Substitutions in a nanobody against a polymerase nucleotidyl transferase domain

The target is a polymerase nucleotidyl transferase domain-containing protein from Actinomycetota: MATAAEASLTEDERRVVGRLVELMQERFGGRLRSVWLYGSRARSERPGPESDIDLLTIADPDEGTDDGLTAILLVDQAAQELGVERPLVSIKAYDPGWLESRRQIDSFFIRDVDRDKVVLYGEP

The starting nanobody, numbered sequentially rather than by an antibody scheme: QVQLQESGGGLVQAGGSLRLSCAASGRTLSLYTMGWFRQAPGKEREFVTAISKSSGSTNYADSVKGRFTISRDNAKNTAYLQMNSLKPEDTAVYYCAGSSVGLQAFALFVSYWGQGTQVTVSS

In silico complex, binder last:
Amino acid sequence: MATAAEASLTEDERRVVGRLVELMQERFGGRLRSVWLYGSRARSERPGPESDIDLLTIADPDEGTDDGLTAILLVDQAAQELGVERPLVSIKAYDPGWLESRRQIDSFFIRDVDRDKVVLYGEP
Amino acid sequence: QVQLQESGGGLVQAGGSLRLSCAASGRTLSLYTMGWFRQAPGKEREFVTAISKSSGSTNYADSVKGRFTISRDNAKNTAYLQMNSLKPEDTAVYYCAGSSVGLQAFALFVSYWGQGTQVTVSS
Repeated sequence: MATAAEASLTEDERRVVGRLVELMQERFGGRLRSVWLYGSRARSERPGPESDIDLLTIADPDEGTDDGLTAILLVDQAAQELGVERPLVSIKAYDPGWLESRRQIDSFFIRDVDRDKVVLYGEP
Repeated sequence: QVQLQESGGGLVQAGGSLRLSCAASGRTLSLYTMGWFRQAPGKEREFVTAISKSSGSTNYADSVKGRFTISRDNAKNTAYLQMNSLKPEDTAVYYCAGSSVGLQAFALFVSYWGQGTQVTVSS
């Protein structure tokens, strides 16, 4: 699992992702349930030069916040702190209810995520 | 933001033991999965072991399982590696490492590295 993602991510990309997960834990606090790497980078495919690092975040609902936007801004912060080029990161943020409903209907999206994901934080 | 400093390395005879320490400053270790990597001359750095931040769960490379034990003392802000039954192939620079990611992803997503401490096991 970790070995598969190792082949598809550069050292700088891995550093940014690790710092990003740290910043998300600080910002979301106890609301943060899971952060998963999925998609081609999780499968160790040879992604094209513009392939995104795909992250899925599960967090308890908090009205008045845009968790996806918050997480994207933390990518900027992580890259700046590390002094490296900002990687292309795509982040989706949903609540546990959304996740449960997607699993109940066995959506193609969540089935593929559950098959391929690398759990960076929290529950699978 | 967290600084890691290893100590306890040295020269030891095969079959002997050493205990490495990793002192942290700047942030509390309880925030991190902690682990150890090692790098022998001319080889890539390799994962040795890690311990989770919350559950005390551990993971060990097959080559050290049963001989090495990782532990942490959050009150002292320090992680430890107890190395028993040492072999010449354990000779390497040992690095303490920390990450906010969970145990299963730790080896790929290290955020903080120590400076390293030399362990040399003579035959």

All structures and outcomes here come from computed predictions of the interface, with no affinities measured.

Gly102, in the binder's CDR3 loop, makes a backbone-to-backbone hydrogen bond with the target's Leu120. Briefly, what does G102T do for binding?

Prediction: It improves it, and this variant becomes the baseline. Threonine keeps that bond, adds one to the backbone of the target's Val119, and rests against Val119, Leu120 and Tyr121. A branched side chain with a hydroxyl probably suits this strand, offering both packing and hydrogen bonding where glycine has no side chain.

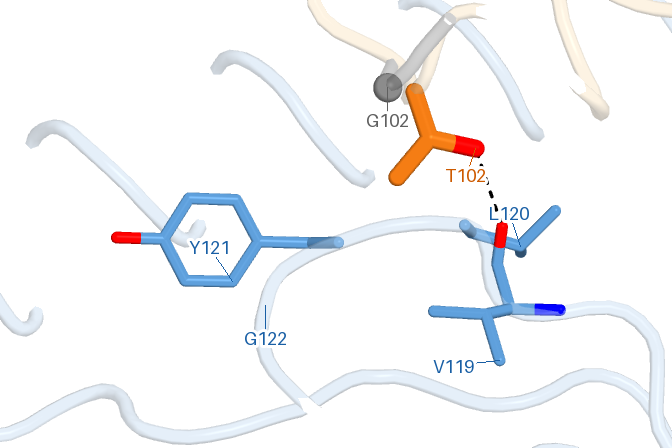
G102T beside the target's Val119, Leu120 and Tyr121, with the old side chain gray, the new one orange and target residues blue. These views use one predicted model apiece and draw its polar contacts as dashes; the description keeps to bonds found in a majority of the models.

The binder's Leu108, in CDR3, lies against the target's Ala5, Glu6 and Arg14, and its backbone hydrogen-bonds to Arg14. Will the target be bound less tightly after L108G?

Prediction: Yes, much less tightly, so leucine stays. Glycine only grazes Ala2, Glu6 and Arg14, and the hydrogen bond is gone. Removing the side chain likely leaves this helical surface uncovered and loosens the loop.

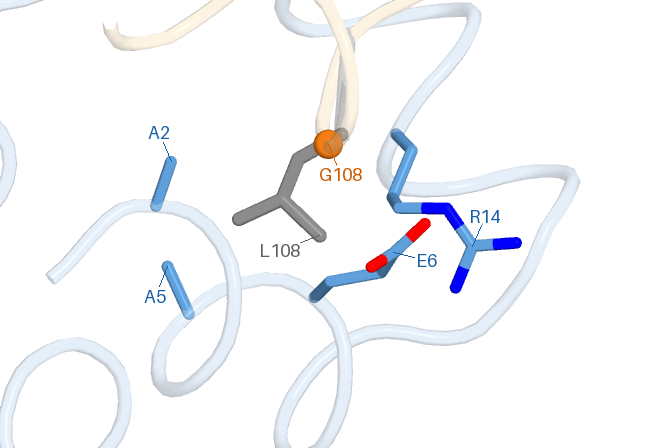
L108G with the target's Ala2, Ala5, Glu6 and Arg14.

In the binder's CDR1, Arg27 forms salt bridges with the target's Glu22 and Glu26 but sits near the like-charged Arg19. What is the expected binding outcome of R27F?

Prediction: Probably unchanged binding, and the baseline stands. Phenylalanine makes no lasting contact with the target. The lost attraction may be offset by relief from repulsion, or the salt bridges may contribute little.

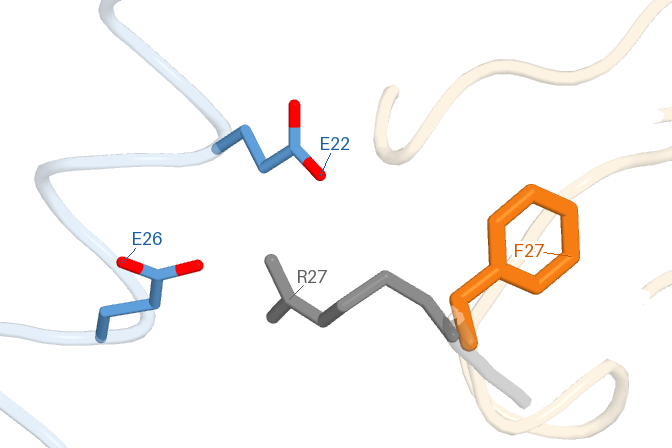
R27F with the target's Glu22 and Glu26.

Tyr32, also in CDR1, leans on the target's Glu22 and hydrogen-bonds to it. What verdict would you give Y32A for binding the target?

Prediction: Unfavourable; binding goes down, and tyrosine is retained. Alanine has no stable target contact. The binder's Ser30 takes up Glu22, but its Lys53 and Ser100 lose side-chain hydrogen bonds to the target's Gln25. The tyrosine seems both to hold Glu22 and to help position neighbouring contacts.

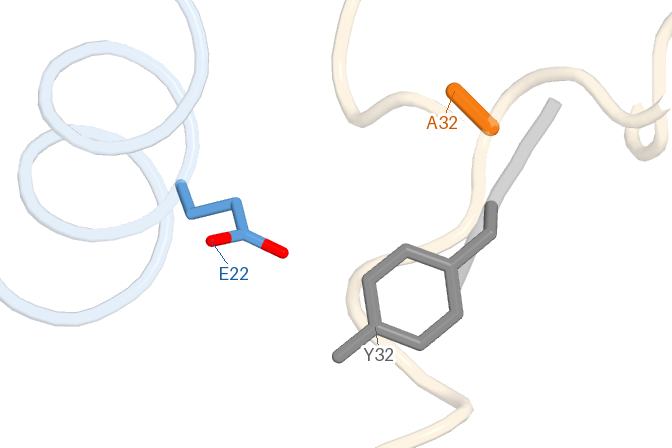
Y32A with the target's Glu22.

The baseline still has Leu108 against the target's Ala5, Glu6 and Arg14. What consequence does L108R have for binding?

Prediction: Binding becomes weaker, so the variant is set aside. Arginine preserves the backbone hydrogen bond to Arg14 but loses the packing, and forms no salt bridge with Glu6. A long, charged side chain appears a poor replacement for a compact hydrophobic one, especially beside another arginine.

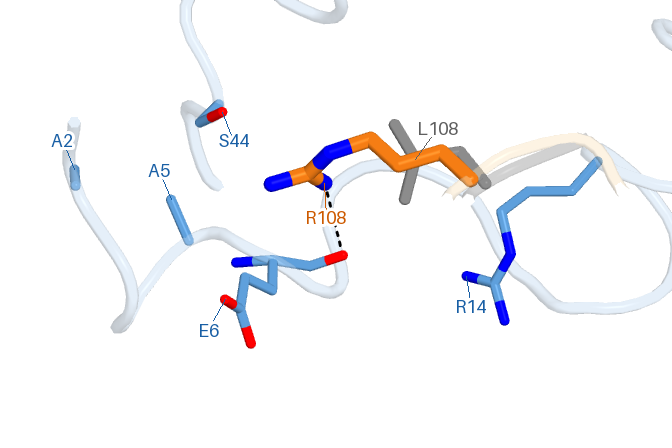
L108R with the target's Ala5, Glu6 and Arg14.

The binder's Val101, in CDR3, nestles against Val21 on a target helix. Is V101F a good idea or a bad idea for binding?

Prediction: A bad idea; binding drops sharply, and valine stays. The model cannot place this variant on the target with confidence, so there are no reliable new contacts to describe. The ring may simply be too large for the space.

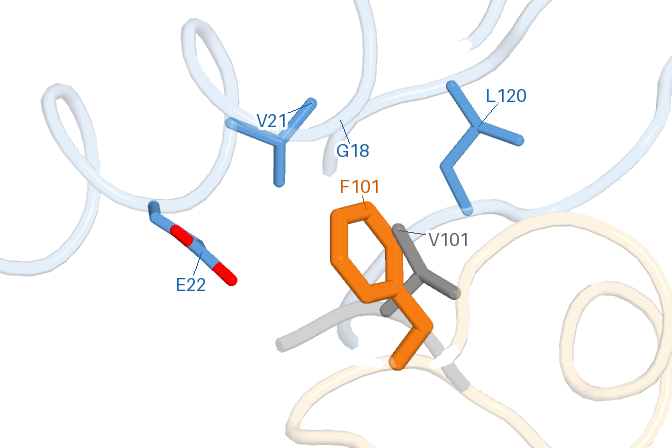
V101F with the target's Gly18, Val21, Glu22 and Leu120.

Briefly, what about L108F, which puts an aromatic ring where the binder's leucine meets the target's Ala5, Glu6 and Arg14?

Prediction: It impairs binding, and the baseline is kept. Phenylalanine retains the backbone bond to Arg14 but lies closely only against Glu6. Together with the glycine and arginine variants, this suggests that leucine's shape matters as well as its hydrophobicity.

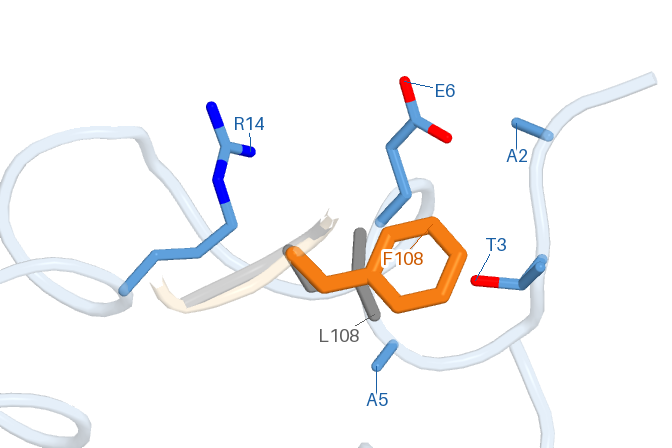
L108F with the target's Ala5, Glu6 and Arg14.

Next along CDR3, the binder's Phe109 sits among the target's Leu9, Arg14, Val17 and Leu120. Will the target be bound less tightly after F109M?

Prediction: Yes, far less tightly, so phenylalanine remains. Methionine touches the same residues, though the binder's Val101 slips from Val21 toward Leu120 and its Leu108 no longer rests on Arg14. A flexible chain may fill this largely hydrophobic pocket less well than a rigid ring, and brace the loop less firmly.

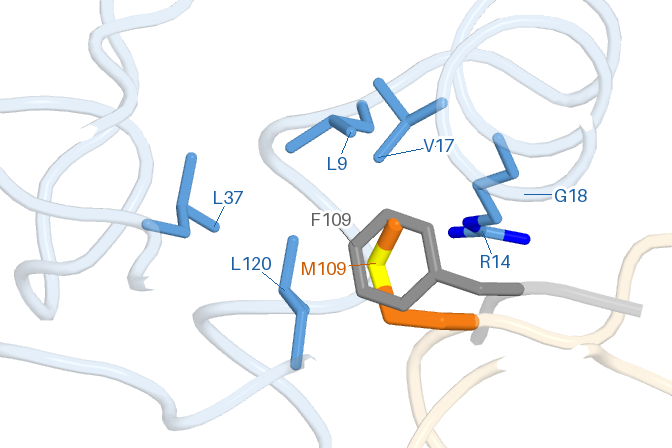
F109M with the target's Leu9, Arg14, Val17 and Leu120.

What is the expected binding outcome of F109S, which puts a small polar residue in that same pocket of Leu9, Arg14, Val17 and Leu120?

Prediction: Probably diminished binding, and the baseline holds. Serine reaches only Val17, while the binder's Leu108 lets go of Arg14 and picks up Val118. An underfilled pocket is the likely cost, but the contacts do not explain why serine does less harm than methionine.

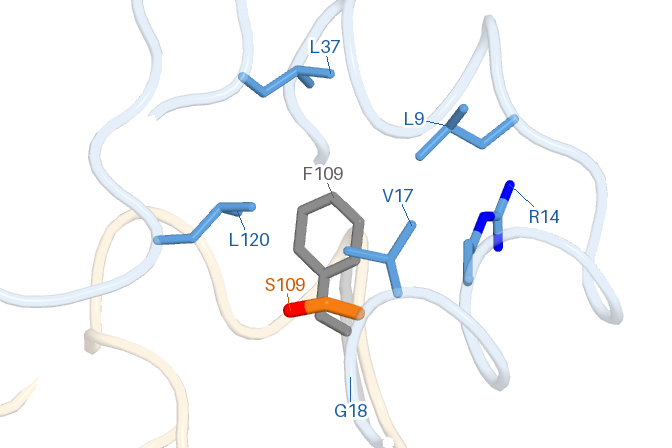
F109S with the target's Leu9, Arg14, Val17 and Leu120.

The binder's Ser100, in CDR3, rests on the target's Glu22. Its hydroxyl hydrogen-bonds to the Glu22 backbone and to Gln25, and its own backbone also bonds to Gln25. What verdict would you give S100A?

Prediction: Favourable; binding goes up, and S100A joins G102T in the baseline. Alanine keeps the Glu22 packing and the backbone bond to Gln25, giving up only the hydroxyl's bonds. Those may not have repaid the cost of taking a polar group out of water.

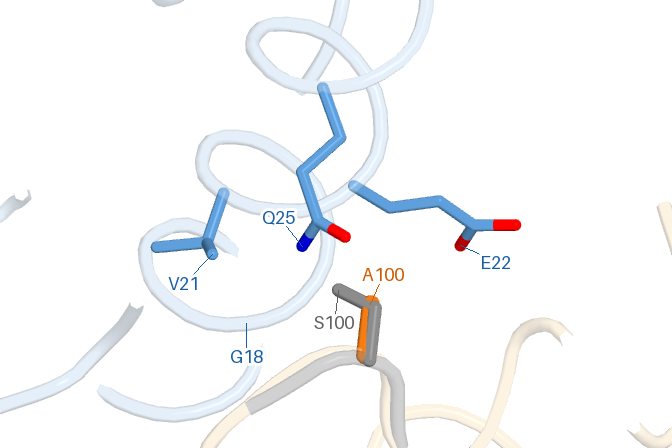
S100A with the target's Val21, Glu22 and Gln25.

Ser111, in the binder's CDR3, only brushes the target's Gly18 and Arg19. What consequence does S111A have for binding?

Prediction: Binding becomes stronger, and S111A is carried forward too. Alanine settles against Gly18, where the lack of a side chain plausibly lets it sit close to the helix. Elsewhere, the binder's Phe109 reaches Leu37 and its Gln1 bonds to the Glu81 backbone, while its Leu108 loses its hold on Arg14. The gain may therefore not be purely local.

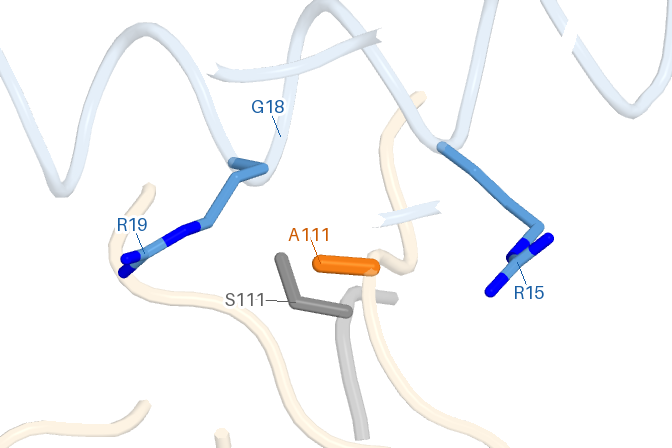
S111A with the target's Arg15, Gly18 and Arg19.

The binder's Tyr112, in CDR3, lies against the target's Glu22 and hydrogen-bonds to it. Is Y112F a good idea or a bad idea for binding?

Prediction: A bad idea; binding drops, and tyrosine is kept. The ring still meets Glu22, but the hydrogen bond disappears. Other links go as well, including the binder's Arg27 to Glu26 and its Ala100 to Gln25. Unlike the one removed at position 100, this hydroxyl seems worth having, probably because it pairs with a charged carboxylate.

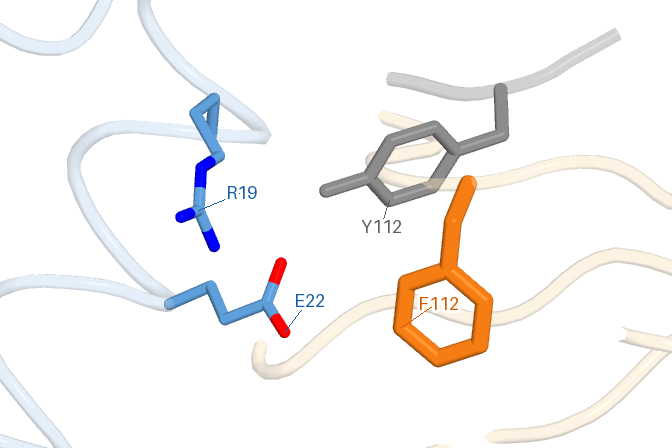
Y112F with the target's Arg19 and Glu22.

The binder's Phe109 now touches the target's Leu9, Arg14, Val17, Leu37 and Leu120. Briefly, what does F109Y do for binding?

Prediction: It impairs it severely, leaving the baseline as it is. Tyrosine keeps Arg14, Val17 and Leu120 but loses Leu9 and Leu37, and makes no hydrogen bond to the target. The pocket likely has neither room nor a partner for the hydroxyl.

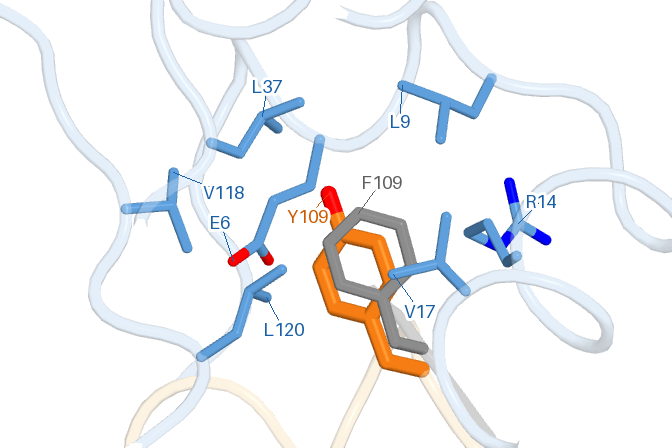
F109Y with the target's Leu9, Arg14, Val17, Leu37 and Leu120.

The binder's Ala111 rests against the target's Gly18. Will the target be bound less tightly after A111Q?

Prediction: No, about equally tightly, and alanine stays in the baseline. Glutamine keeps the Gly18 contact and adds hydrogen bonds to the Gly18 backbone and to Glu22. The binder's Leu108 regains Arg14, while its Gln1 loses the bond to Glu81 and its Phe109 loses Leu37. These changes may cancel, and the position evidently has room for a longer side chain.

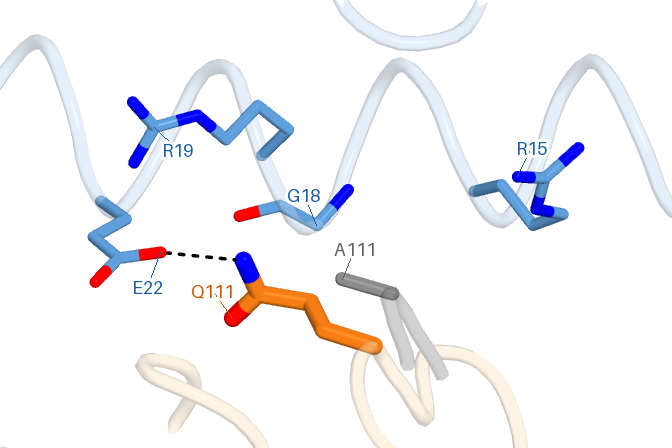
A111Q with the target's Gly18, Arg19 and Glu22.

Back at position 101, the binder's valine still sits against the target's Val21. What is the expected binding outcome of V101L?

Prediction: Probably greatly diminished binding, so the variant is dropped. Leucine touches both Val21 and Leu120, but the binder's Ala111 comes away from Gly18, its Phe109 from Leu37 and its Gln1 from Glu81. As with phenylalanine here, extra bulk may keep the loop from seating properly.

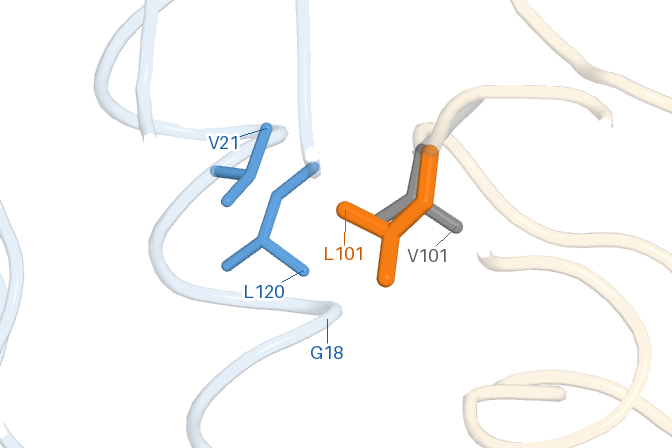
V101L with the target's Gly18, Val21 and Leu120.

The best design overall is G102T + S100A + S111A. It has a confidently modelled interface and is predicted to bind far better than the starting nanobody.

Its sequence is: QVQLQESGGGLVQAGGSLRLSCAASGRTLSLYTMGWFRQAPGKEREFVTAISKSSGSTNYADSVKGRFTISRDNAKNTAYLQMNSLKPEDTAVYYCAGSAVTLQAFALFVAYWGQGTQVTVSS

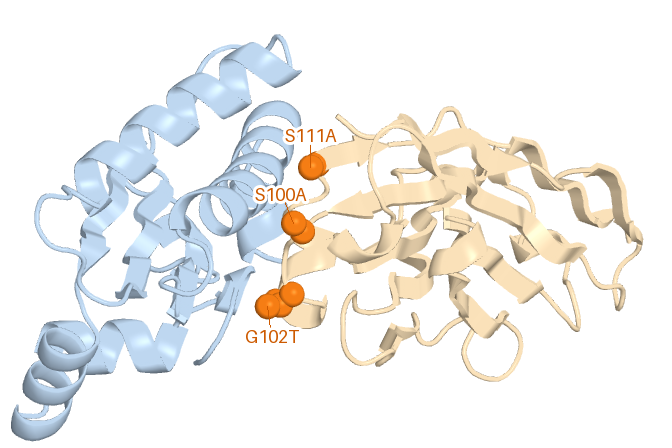
The whole final complex, with the target pale blue, the binder pale orange and side chains that differ from the start as orange spheres.

So what does this target want from a binder? The predictions favour a closely fitted CDR3, with Phe109 in the pocket around the target's Leu9, Val17, Leu37 and Leu120, Val101 against Val21, and Leu108 over Ala5 and Glu6. They favour threonine at binder position 102, hydrogen-bonded along the target's Val119 and Leu120, and alanine over serine at 100 and 111, with glutamine doing about as well at 111. Among polar contacts, they favour the binder's Tyr32 and Tyr112, both bonded to the target's Glu22, whereas its Arg27 appears dispensable.

They argue against enlarging Val101, replacing Phe109 even with methionine or tyrosine, making position 108 tiny, charged or aromatic, and removing either tyrosine's bond to Glu22. In these models, a snug fit tends to matter more than additional hydrogen bonds.